The target was a MoaD-related C-terminal domain-containing protein of molybdopterin cofactor biosynthesis, from an unclassified Chloroflexota bacterium, and the sequence used may be a single domain of it. The site covered several strands, their neighboring loops and part of a helix, and the binder was an antibody Fv.

Target sequence: MFQHIYELRSMPLWLLQIYLEEVNGILQENGWYIGPGWRAKIEKMNDFHIGSLSVGQVRLEWWGDEVANKEILPKLEQKMIRAGG

Starting Fv: VH: QVQLVQSGGEVKKPGASVKVSCKASGYTFTKYGISWVRQAPGQGLEWMGWIDANGEFKKYAQKVQGRVSMTIDTHTSTANMELRSLRSDDTAVYYCAKDADEFAFFGGGNGMAVWGQGTTVTVSS VL: DVVMTQSPLSLPVTLGQPASISCRSSQSLSLSKSNTYLSWFQQRPGQSPRRLIYKVSNRASGVPDRFSGSGSGTDFTLKISRVEAEDVGVYYCMQSLHNPLTFGGGTKVEIK

The predicted pose of the binder on its target:
Amino acid sequence: MFQHIYELRSMPLWLLQIYLEEVNGILQENGWYIGPGWRAKIEKMNDFHIGSLSVGQVRLEWWGDEVANKEILPKLEQKMIRAGG
Amino acid sequence: QVQLVQSGGEVKKPGASVKVSCKASGYTFTKYGISWVRQAPGQGLEWMGWIDANGEFKKYAQKVQGRVSMTIDTHTSTANMELRSLRSDDTAVYYCAKDADEFAFFGGGNGMAVWGQGTTVTVSS
Amino acid sequence: DVVMTQSPLSLPVTLGQPASISCRSSQSLSLSKSNTYLSWFQQRPGQSPRRLIYKVSNRASGVPDRFSGSGSGTDFTLKISRVEAEDVGVYYCMQSLHNPLTFGGGTKVEIK
């Protein structure tokens, strides 16, 4: 039962939604996703700035039981690393 | 002692609604989710849905989606299930069942550890 | 929906003899190698269901050790090593990995 927070640069919100669905997440009316032993919330953040360059940023708030954090979260993390690159 | 005590049986006409309550005692109510399961006469068990300990997360079986509402009342330690637009094939015994793991999540492997006594709902004209 | 198929539907047994109930799922119930989300429930006549086994082989609190569960993937078994009179009832398997949660059709155990 552990919380993990991710702030992901250069990732559009719709892609993170796809990743959550790829690990069997189901969108709830309250804006969260739920899956076996886990729940997650995603949201658009203020852009990240490097000088005059502005880069989009999204936040993932993950809560999982011990099994989900061991067996599911790493698969999601791998997708986020490849996309955020 | 962990205990789930359900409301009494009801007789309803088609098109009406029913609300079944499930009062918990013997544990910290706000730490464990509740599933609802029904059993038609002479039939097996059918999962209807799940609600988390604080009523923030819910999942309903597709068959009853749109007709069912599940809620949590933390002041009275009571889970409620309302089924609307009743049909004769909703005649069943309705059970609530408590998860065993704290901060229980939908689909966890340690669910439905403790069951209520059941509430008979009869839908007839 | 994941279909849970139990066999036999009816299981007459002799007191003191072993009994075995099979449950097969239409999809794998394994989240990972070590986590398989299959539970067994007992319903005695006129009573609420009672959980016997969770995650394939873990006995719930207060369940006698004559009950054991085994299996993996899609094939699972509940065994009663020596049937007692109090074991009469209907037994259900249930999967809790896939939405919606689904039960098997039940196996009625009765004494010959």
């Amino acid at each position: 039962m552990f919380q993990h927070i991710y702030e992901l640069r250069s990732m559009p919100l719709w892609l993170l939604q796809i990743y959550l669905e790829e690990v069997n997440g189901i969108l709830q009316e309250n804006g969260w996703y739920i899956g076996p032993g886990w729940r997650a919330k995603i949201e658009k953040m203020n852009d990240f700035h490097i000088g005059s360059l502005s880069v989009g940023q999204v936040r993932l708030e993950w809560w999982g039981d011990e099994v989900a954090n061991k067996e599911i979260l790493p698969k999601l993390e791998q997708k986020m690393i490849r996309a955020g690159g | 002692q962990v205990q789930l005590v359900q409301s009494g049986g009801e007789v309803k006409k088609p098109g009406a609604s029913v609300k079944v309550s499930c009062k918990a005692s013997g544990y910290t109510f706000t730490k464990y989710g509740i599933s609802w399961v029904r059993q038609a006469p002479g039939q097996g068990l059918e999962w209807m849905g799940w609600i988390d300990a604080n009523g923030e997360f819910k999942k309903y079986a597709q068959k009853v989606q749109g007709r069912v509402s599940m809620t949590i009342d933390t002041h009275t330690s009571t889970a409620n299930m309302e089924l609307r637009s009743l049909r004769s094939d909703d005649t069943a015994v309705y059970y609530c069942a408590k998860d065993a793991d704290e901060f229980a999540f939908f689909g966890g492997g340690n669910g439905m550890a403790v069951w209520g006594q059941g509430t008979t709902v009869t839908v007839s004209s | 929906d994941v279909v849970m198929t139990q066999s036999p539907l009816s299981l007459p047994v002799t007191l003191g003899q072993p009994a075995s109930i099979s449950c097969r799922s239409s999809q794998s119930l394994s989240l990972s190698k070590s986590n398989t989300y299959l539970s067994w429930f007992q319903q005695r006549p006129g009573q609420s269901p009672r959980r016997l086994i969770y995650k394939v082989s873990n006995r719930a609190s207060g369940v006698p050790d004559r009950f054991s569960g085994s299996g993996s993937g899609t094939d699972f078994t509940l065994k009663i090593s020596r049937v007692e009179a109090e074991d009469v009832g209907v037994y259900y398997c249930m999967q809790s990995l896939h939405n919606p949660l689904t039960f098997g059709g039940g196996t009625k155990v009765e004494i010959k």

All the structures and binding outcomes here were computer predictions, and none was measured. Numbering runs sequentially along each chain, with no antibody scheme applied, and binder residues are marked VH or VL.

In the starting model, CDR-H2 lay against the target from Ile26 to Ile34, CDR-H3 met the region around Gly37, Arg39 and Trp63, CDR-L1 reached the helix at Val67 and Glu71, and CDR-L3 touched Pro36 and Ile26. Each mutant was made from, and compared with, the best design at that point, which I call the working design.

The bottom line on VH K59M was improved predicted binding. The CDR-H2 lysine had packed against target Ile26, and methionine kept that contact while also reaching Ile34. Both side chains are long and flexible, but methionine is uncharged, which probably suited a spot next to two isoleucines. This became the working design.

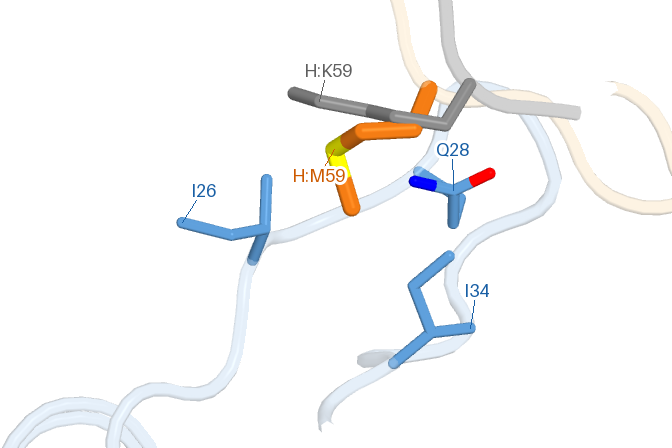
VH K59M near target Ile26, Gln28 and Ile34, with the old side chain gray, the new one orange and target residues blue. Here and below, any dashes link polar atoms that lie close in one sampled model; the description keeps to bonds found in a majority of the models.

VH W50A, compared with the working design, produced looser predicted binding. Trp50 in CDR-H2 had only grazed target Ile34, and alanine made no steady contact. VH Phe105 also lost its packing on target Arg39, so the large ring may have been supporting the neighboring CDR-H3 loop. Tryptophan stayed.

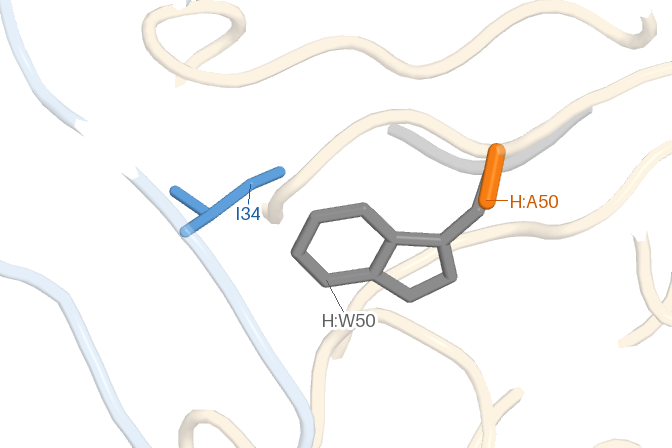
VH W50A beside target Ile34.

Relative to the working design, VH F103W with VL S32E/Y37F made the modelled interaction stronger. By this stage VH Phe103 had no steady target contact, and tryptophan had none either. The visible changes were in CDR-L1, where Glu32 made a backbone hydrogen bond to target Glu71 in place of serine's packing, and Phe37 packed on target Val67, which tyrosine had hardly reached. VL Lys33 gained packing and a backbone hydrogen bond with Glu71, and VL Ser34 replaced Asn35 against Val67. The loop seemed better seated on the helix, though the credit could not be divided. All three mutations were carried forward.

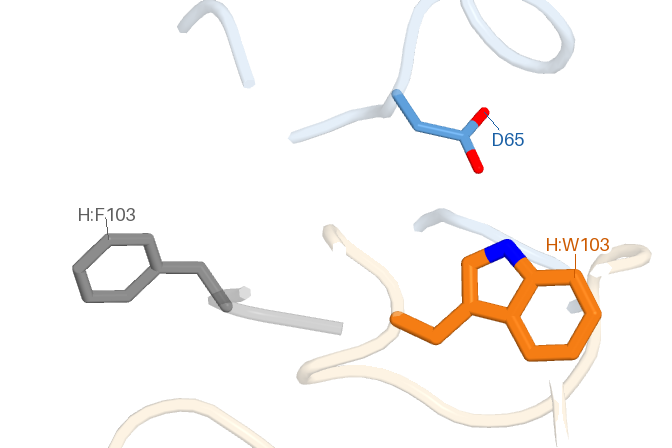
VH F103W near target Asp65, with the old binder laid onto the new pose.

Under VH E56Q/G107I/G108S, predicted affinity moved sharply downward. Glu56 in CDR-H2 had made a backbone hydrogen bond to target Asn30, and the two CDR-H3 glycines had lightly brushed target Pro36 and Gly37. The mutant could not be placed reliably and was dropped. Added side chains might have crowded that close approach or restricted the loop's shape, but the loss of charge at VH 56 could also have contributed.

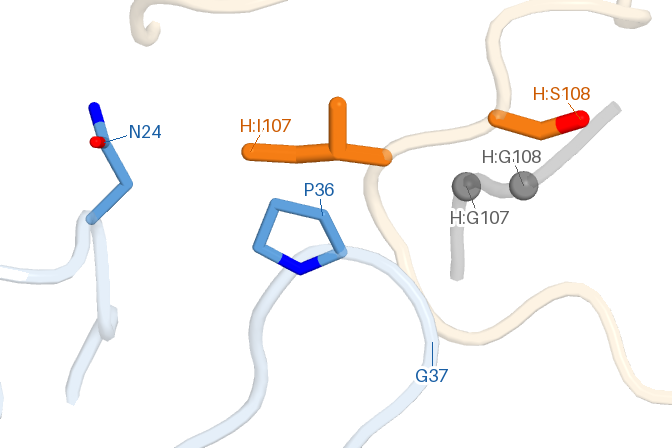
VH G107I/G108S near target Asn24, Pro36 and Gly37.

Predicted engagement of the target by the VH M59K/F105W plus VL E32S mutant waned greatly, and it was discarded. No dependable binding geometry emerged. Two mutations reversed earlier ones, removing the methionine against target Ile26 and Ile34 and the glutamate at Glu71. The third enlarged the CDR-H3 ring that had been resting on target Met1 and Arg39. Tryptophan may have been too bulky, but the reversions confounded that reading.

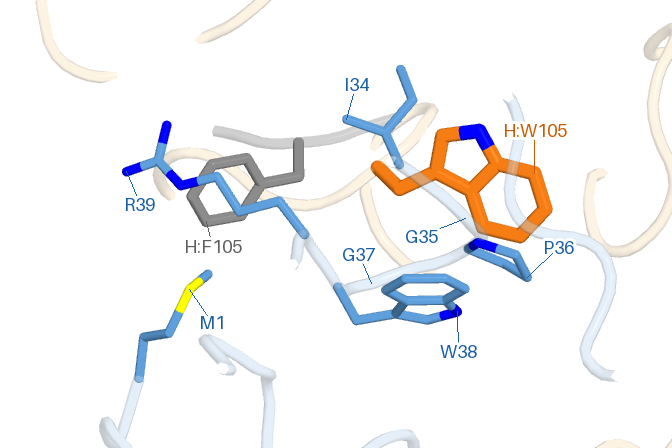
VH F105W laid onto the earlier design's pose, among target Met1, Gly37, Trp38 and Arg39.

With VL E32S alone, the binder appeared in the model to bind less tightly. Serine still hydrogen-bonded to target Glu71, but VL Lys33 lost both its packing and its backbone hydrogen bond there, and the Val67 contact passed from VL Ser34 back to Asn35. In this background, glutamate seemed to matter through the arrangement of the surrounding loop, and it was retained.

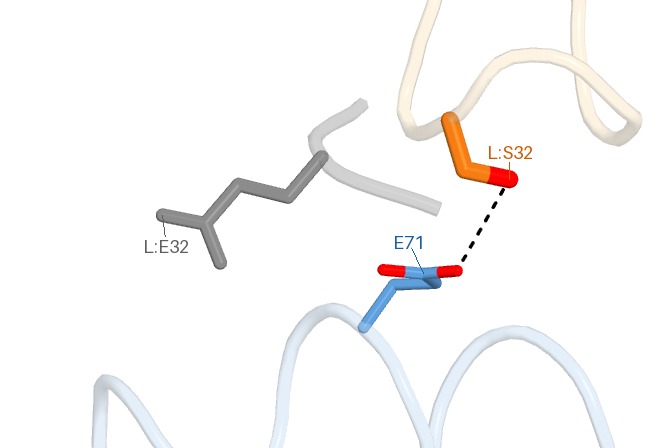
VL E32S beside target Glu71.

For VH F106L, the bottom line was much poorer predicted binding. Phe106 in CDR-H3 had shared a backbone-to-backbone hydrogen bond with target Gly37, and the mutant had no trustworthy placement. Leucine has the same backbone groups and is also hydrophobic, so the flat aromatic ring was probably needed to hold the loop where that bond could form. Phenylalanine stayed.

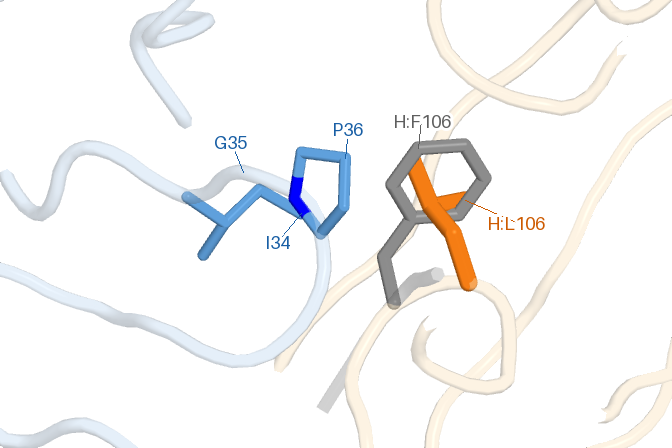
VH F106L near target Ile34, Gly35 and Pro36.

VH E56H with VL E32R, set against the working design, gave far looser predicted binding and was rejected. The two glutamates had made backbone hydrogen bonds to target Asn30 and Glu71 respectively, and the model found no convincing arrangement without them. Arginine might have been expected to pair with Glu71, although target Lys70 was also nearby. Either mutation could have caused the drop.

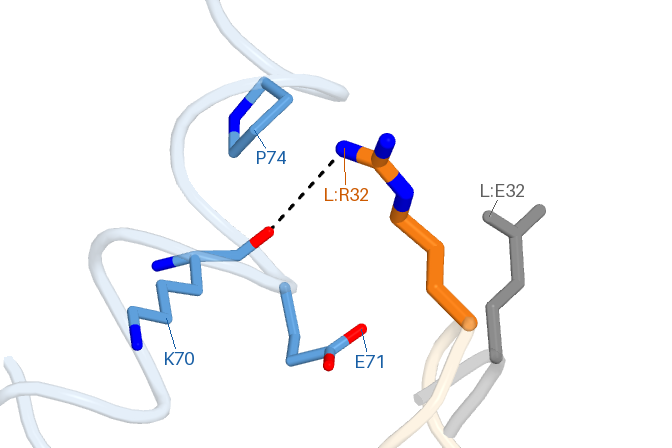
VL E32R near target Lys70, Glu71 and Pro74.

Relative to the working design, VH F105D with VL T36S/S96D made the predicted interaction much weaker. Asp105 formed a salt bridge with target Arg39 in place of phenylalanine's packing on Met1 and Arg39. The faint contacts of VL 36 with target Val67 and VL 96 with target Pro36 disappeared. So did the VH Phe106 hydrogen bond to Gly37, along with the packing of VL Ser34 on Glu71 and VL Phe37 on Val67. One new charge pair apparently could not offset those losses, and the mutant was set aside.

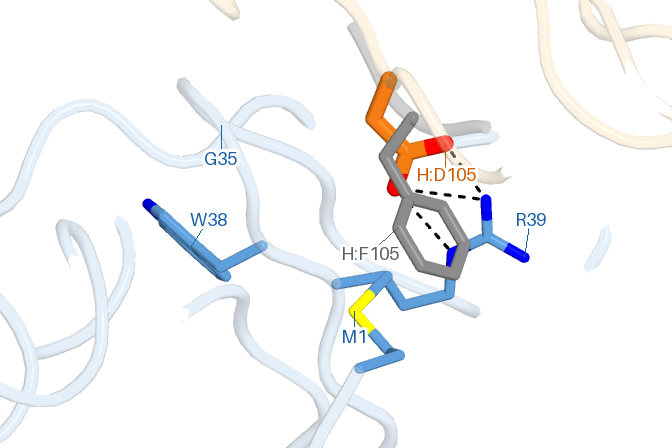
VH F105D among target Met1, Gly35, Trp38 and Arg39.

Under VL L31G/L97T, computed affinity moved upward. Leu31 in CDR-L1 had packed on target Glu71 and Leu97 in CDR-L3 on target Pro36, whereas their replacements only skimmed those residues. VL Lys33 and Ser34 also lost their packing on Glu71, and Ser34 lost a backbone hydrogen bond to it. In exchange, VH Phe106 and VL Asn99 both gained packing on Pro36. Trimming the leucines may have let the Fv settle around the proline, though neither mutation was tested alone. The pair joined the working design.

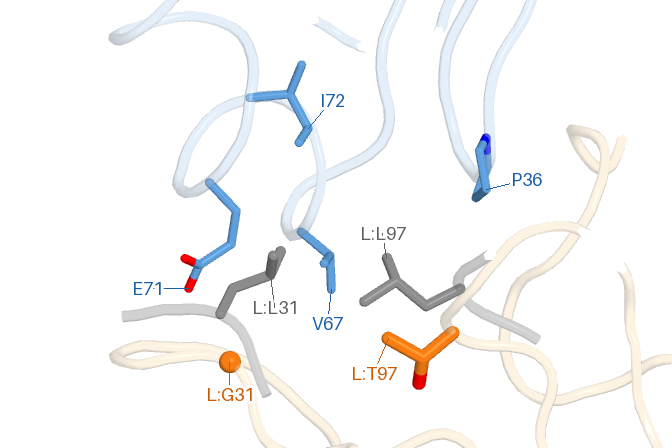
VL L31G/L97T near target Pro36, Val67, Glu71 and Ile72.

With VH F57W/K58R, predicted engagement of the target fell away steeply, leaving no reliable model of the complex. In CDR-H2, Phe57 had packed against target Trp32, Ile34 and Arg39, while Lys58 had made a backbone hydrogen bond to target Gln28. Both mutations kept the chemical class but added bulk, which suggested a need for particular shapes at one or both positions. Neither was kept.

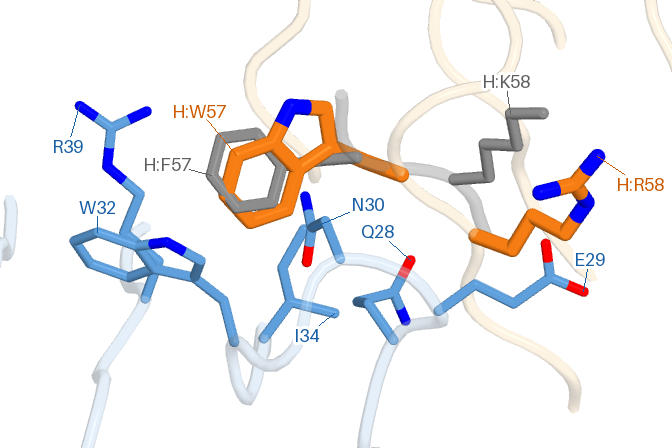
VH F57W/K58R near target Gln28, Asn30, Trp32, Ile34 and Arg39.

With VH K58L/F106Q, the binder was predicted to bind far less tightly, and its position became uncertain. Both original residues had made backbone hydrogen bonds, Lys58 to target Gln28 and Phe106 to target Gly37, and the ring now also packed on Pro36. Polar glutamine was probably a poor substitute against proline, consistent with the earlier leucine result, but K58L might have contributed. The working design stood.

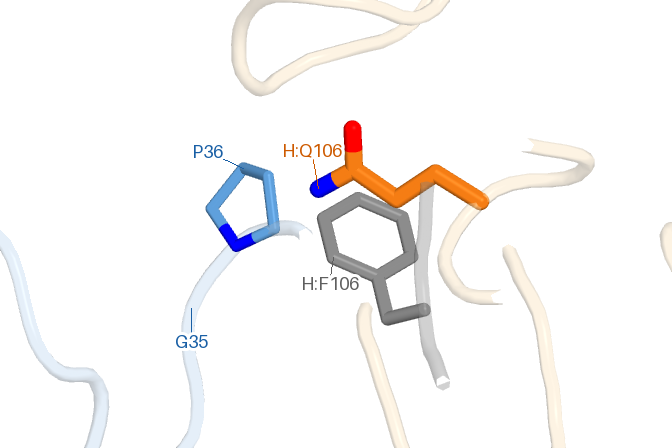
VH F106Q laid onto the earlier design's pose, beside target Gly35 and Pro36.

The bottom line on VH F105Y with VL N99L was a large loss of predicted binding, so it went no further. Phe105 had by now nestled among target Met1, Gly37, Trp38, Arg39, Trp63, Gly64 and Asp65, and Asn99 in CDR-L3 had packed on target Pro36. No credible pose was found for the mutant. Such a snug site might not have accommodated tyrosine's hydroxyl, or leucine might have disturbed the fit at the proline.

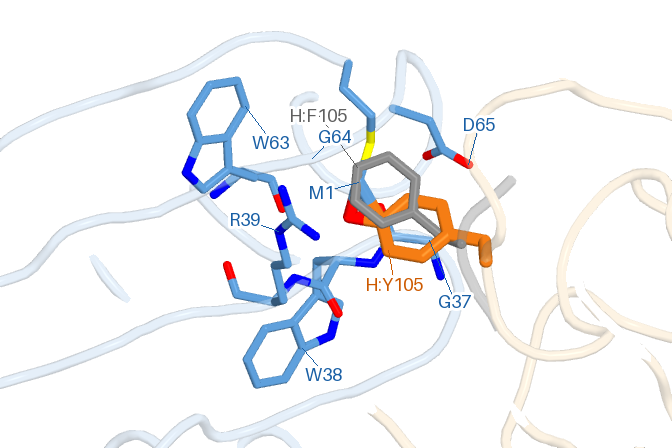
VH F105Y among target Met1, Gly37, Trp38, Arg39, Trp63, Gly64 and Asp65.

VL E32S, tried again and compared with the current working design, produced roughly equivalent predicted binding. Glutamate had made its backbone hydrogen bond to target Glu71 but had also put two negative charges close together. Serine made only glancing contact, so losing the bond and relieving the repulsion may have cancelled out. The earlier advantage of glutamate seemed to depend on its surroundings, which had changed with L31G/L97T. Glu32 remained.

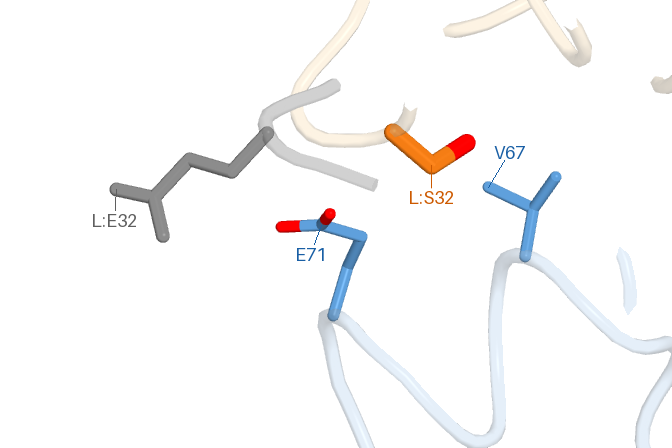
VL E32S near target Val67 and Glu71.

Relative to the working design, VH F105I with VL F37L/H98N left the modelled interaction far weaker. Ile105 still packed on target Met1 and Gly37 but no longer reached Trp38, Arg39 or the stretch from Trp63 to Asp65. VL Leu37 lost the contact with target Val67, while VL Asn98 brushed target Pro36 much as histidine had. The smaller aliphatic groups apparently could not cover the same surface as the two rings, and the mutant was dropped.

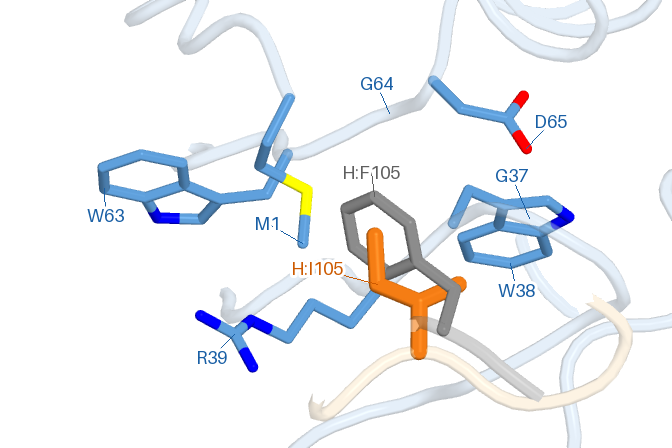
VH F105I among target Met1, Gly37, Trp38, Arg39, Trp63, Gly64 and Asp65.

Under VH F57N/K58T, expected affinity dropped a long way, and the model could not settle on a placement. Small, polar asparagine was unlikely to reproduce the ring's packing on target Trp32, Ile34 and Arg39, and branched threonine might have altered the backbone that bonded to target Gln28. This CDR-H2 pair had now fared badly with both larger and smaller residues, and it was left as it was.

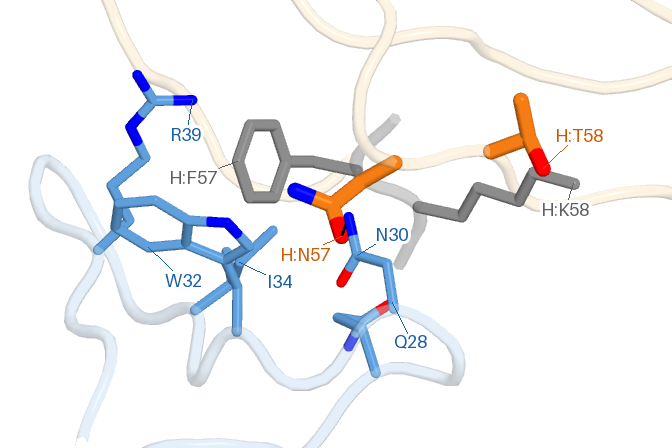
VH F57N/K58T near target Gln28, Asn30, Trp32, Ile34 and Arg39.

Modelled engagement by the VH F105I plus VL N99L mutant weakened drastically, with no well-defined pose. The mutations removed the ring lodged between target Met1, Arg39 and Trp63, as well as the asparagine against target Pro36. Each had already appeared in another poor combination, so their effects could not be separated. The working design was unchanged.

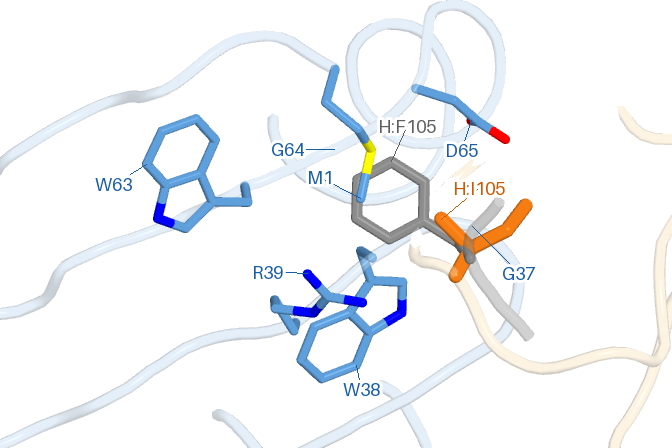
VH F105I near target Met1, Gly37, Arg39 and Trp63.

The best design overall carried VH K59M/F103W and VL L31G/S32E/Y37F/L97T. Its predicted binding was far better than that of the starting Fv, although confidence in the modelled interface was only moderate.

Final Fv: VH: QVQLVQSGGEVKKPGASVKVSCKASGYTFTKYGISWVRQAPGQGLEWMGWIDANGEFKMYAQKVQGRVSMTIDTHTSTANMELRSLRSDDTAVYYCAKDADEWAFFGGGNGMAVWGQGTTVTVSS VL: DVVMTQSPLSLPVTLGQPASISCRSSQSLSGEKSNTFLSWFQQRPGQSPRRLIYKVSNRASGVPDRFSGSGSGTDFTLKISRVEAEDVGVYYCMQSTHNPLTFGGGTKVEIK

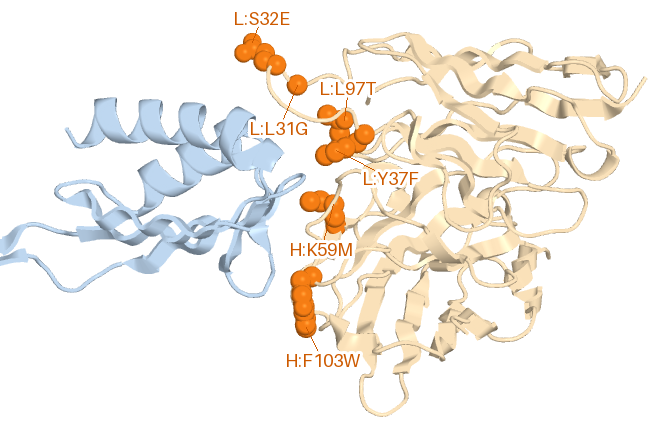
The final complex, with the target pale blue, the binder pale orange and side chains that differ from the start as orange spheres.

The predictions favored an interface built on three VH phenylalanines: Phe57 against target Trp32, Ile34 and Arg39, Phe105 among Met1, Gly37 to Arg39 and Trp63 to Asp65, and Phe106 on Pro36 with its backbone bonded to Gly37. Only Phe106 was mutated alone, but every mutant that replaced any of the three fared far worse. In CDR-H2, the models also preferred uncharged methionine at VH 59 against target Ile26 and Ile34, and a bulky Trp50 despite its slight direct contact. VH Glu56 and Lys58 supplied backbone hydrogen bonds to target Asn30 and Gln28, though neither side chain's role was isolated.

In VL, the favored combination was Phe37 on target Val67, Asn99 on target Pro36, and smaller residues at 31 and 97, while position 32 eventually accepted either glutamate or serine. The predictions argued against resizing the VH rings, trading their packing for a salt bridge or polar side chain, and, more tentatively, adding side chains at VH Gly107 and Gly108, where CDR-H3 passed the target's Pro36 and Gly37.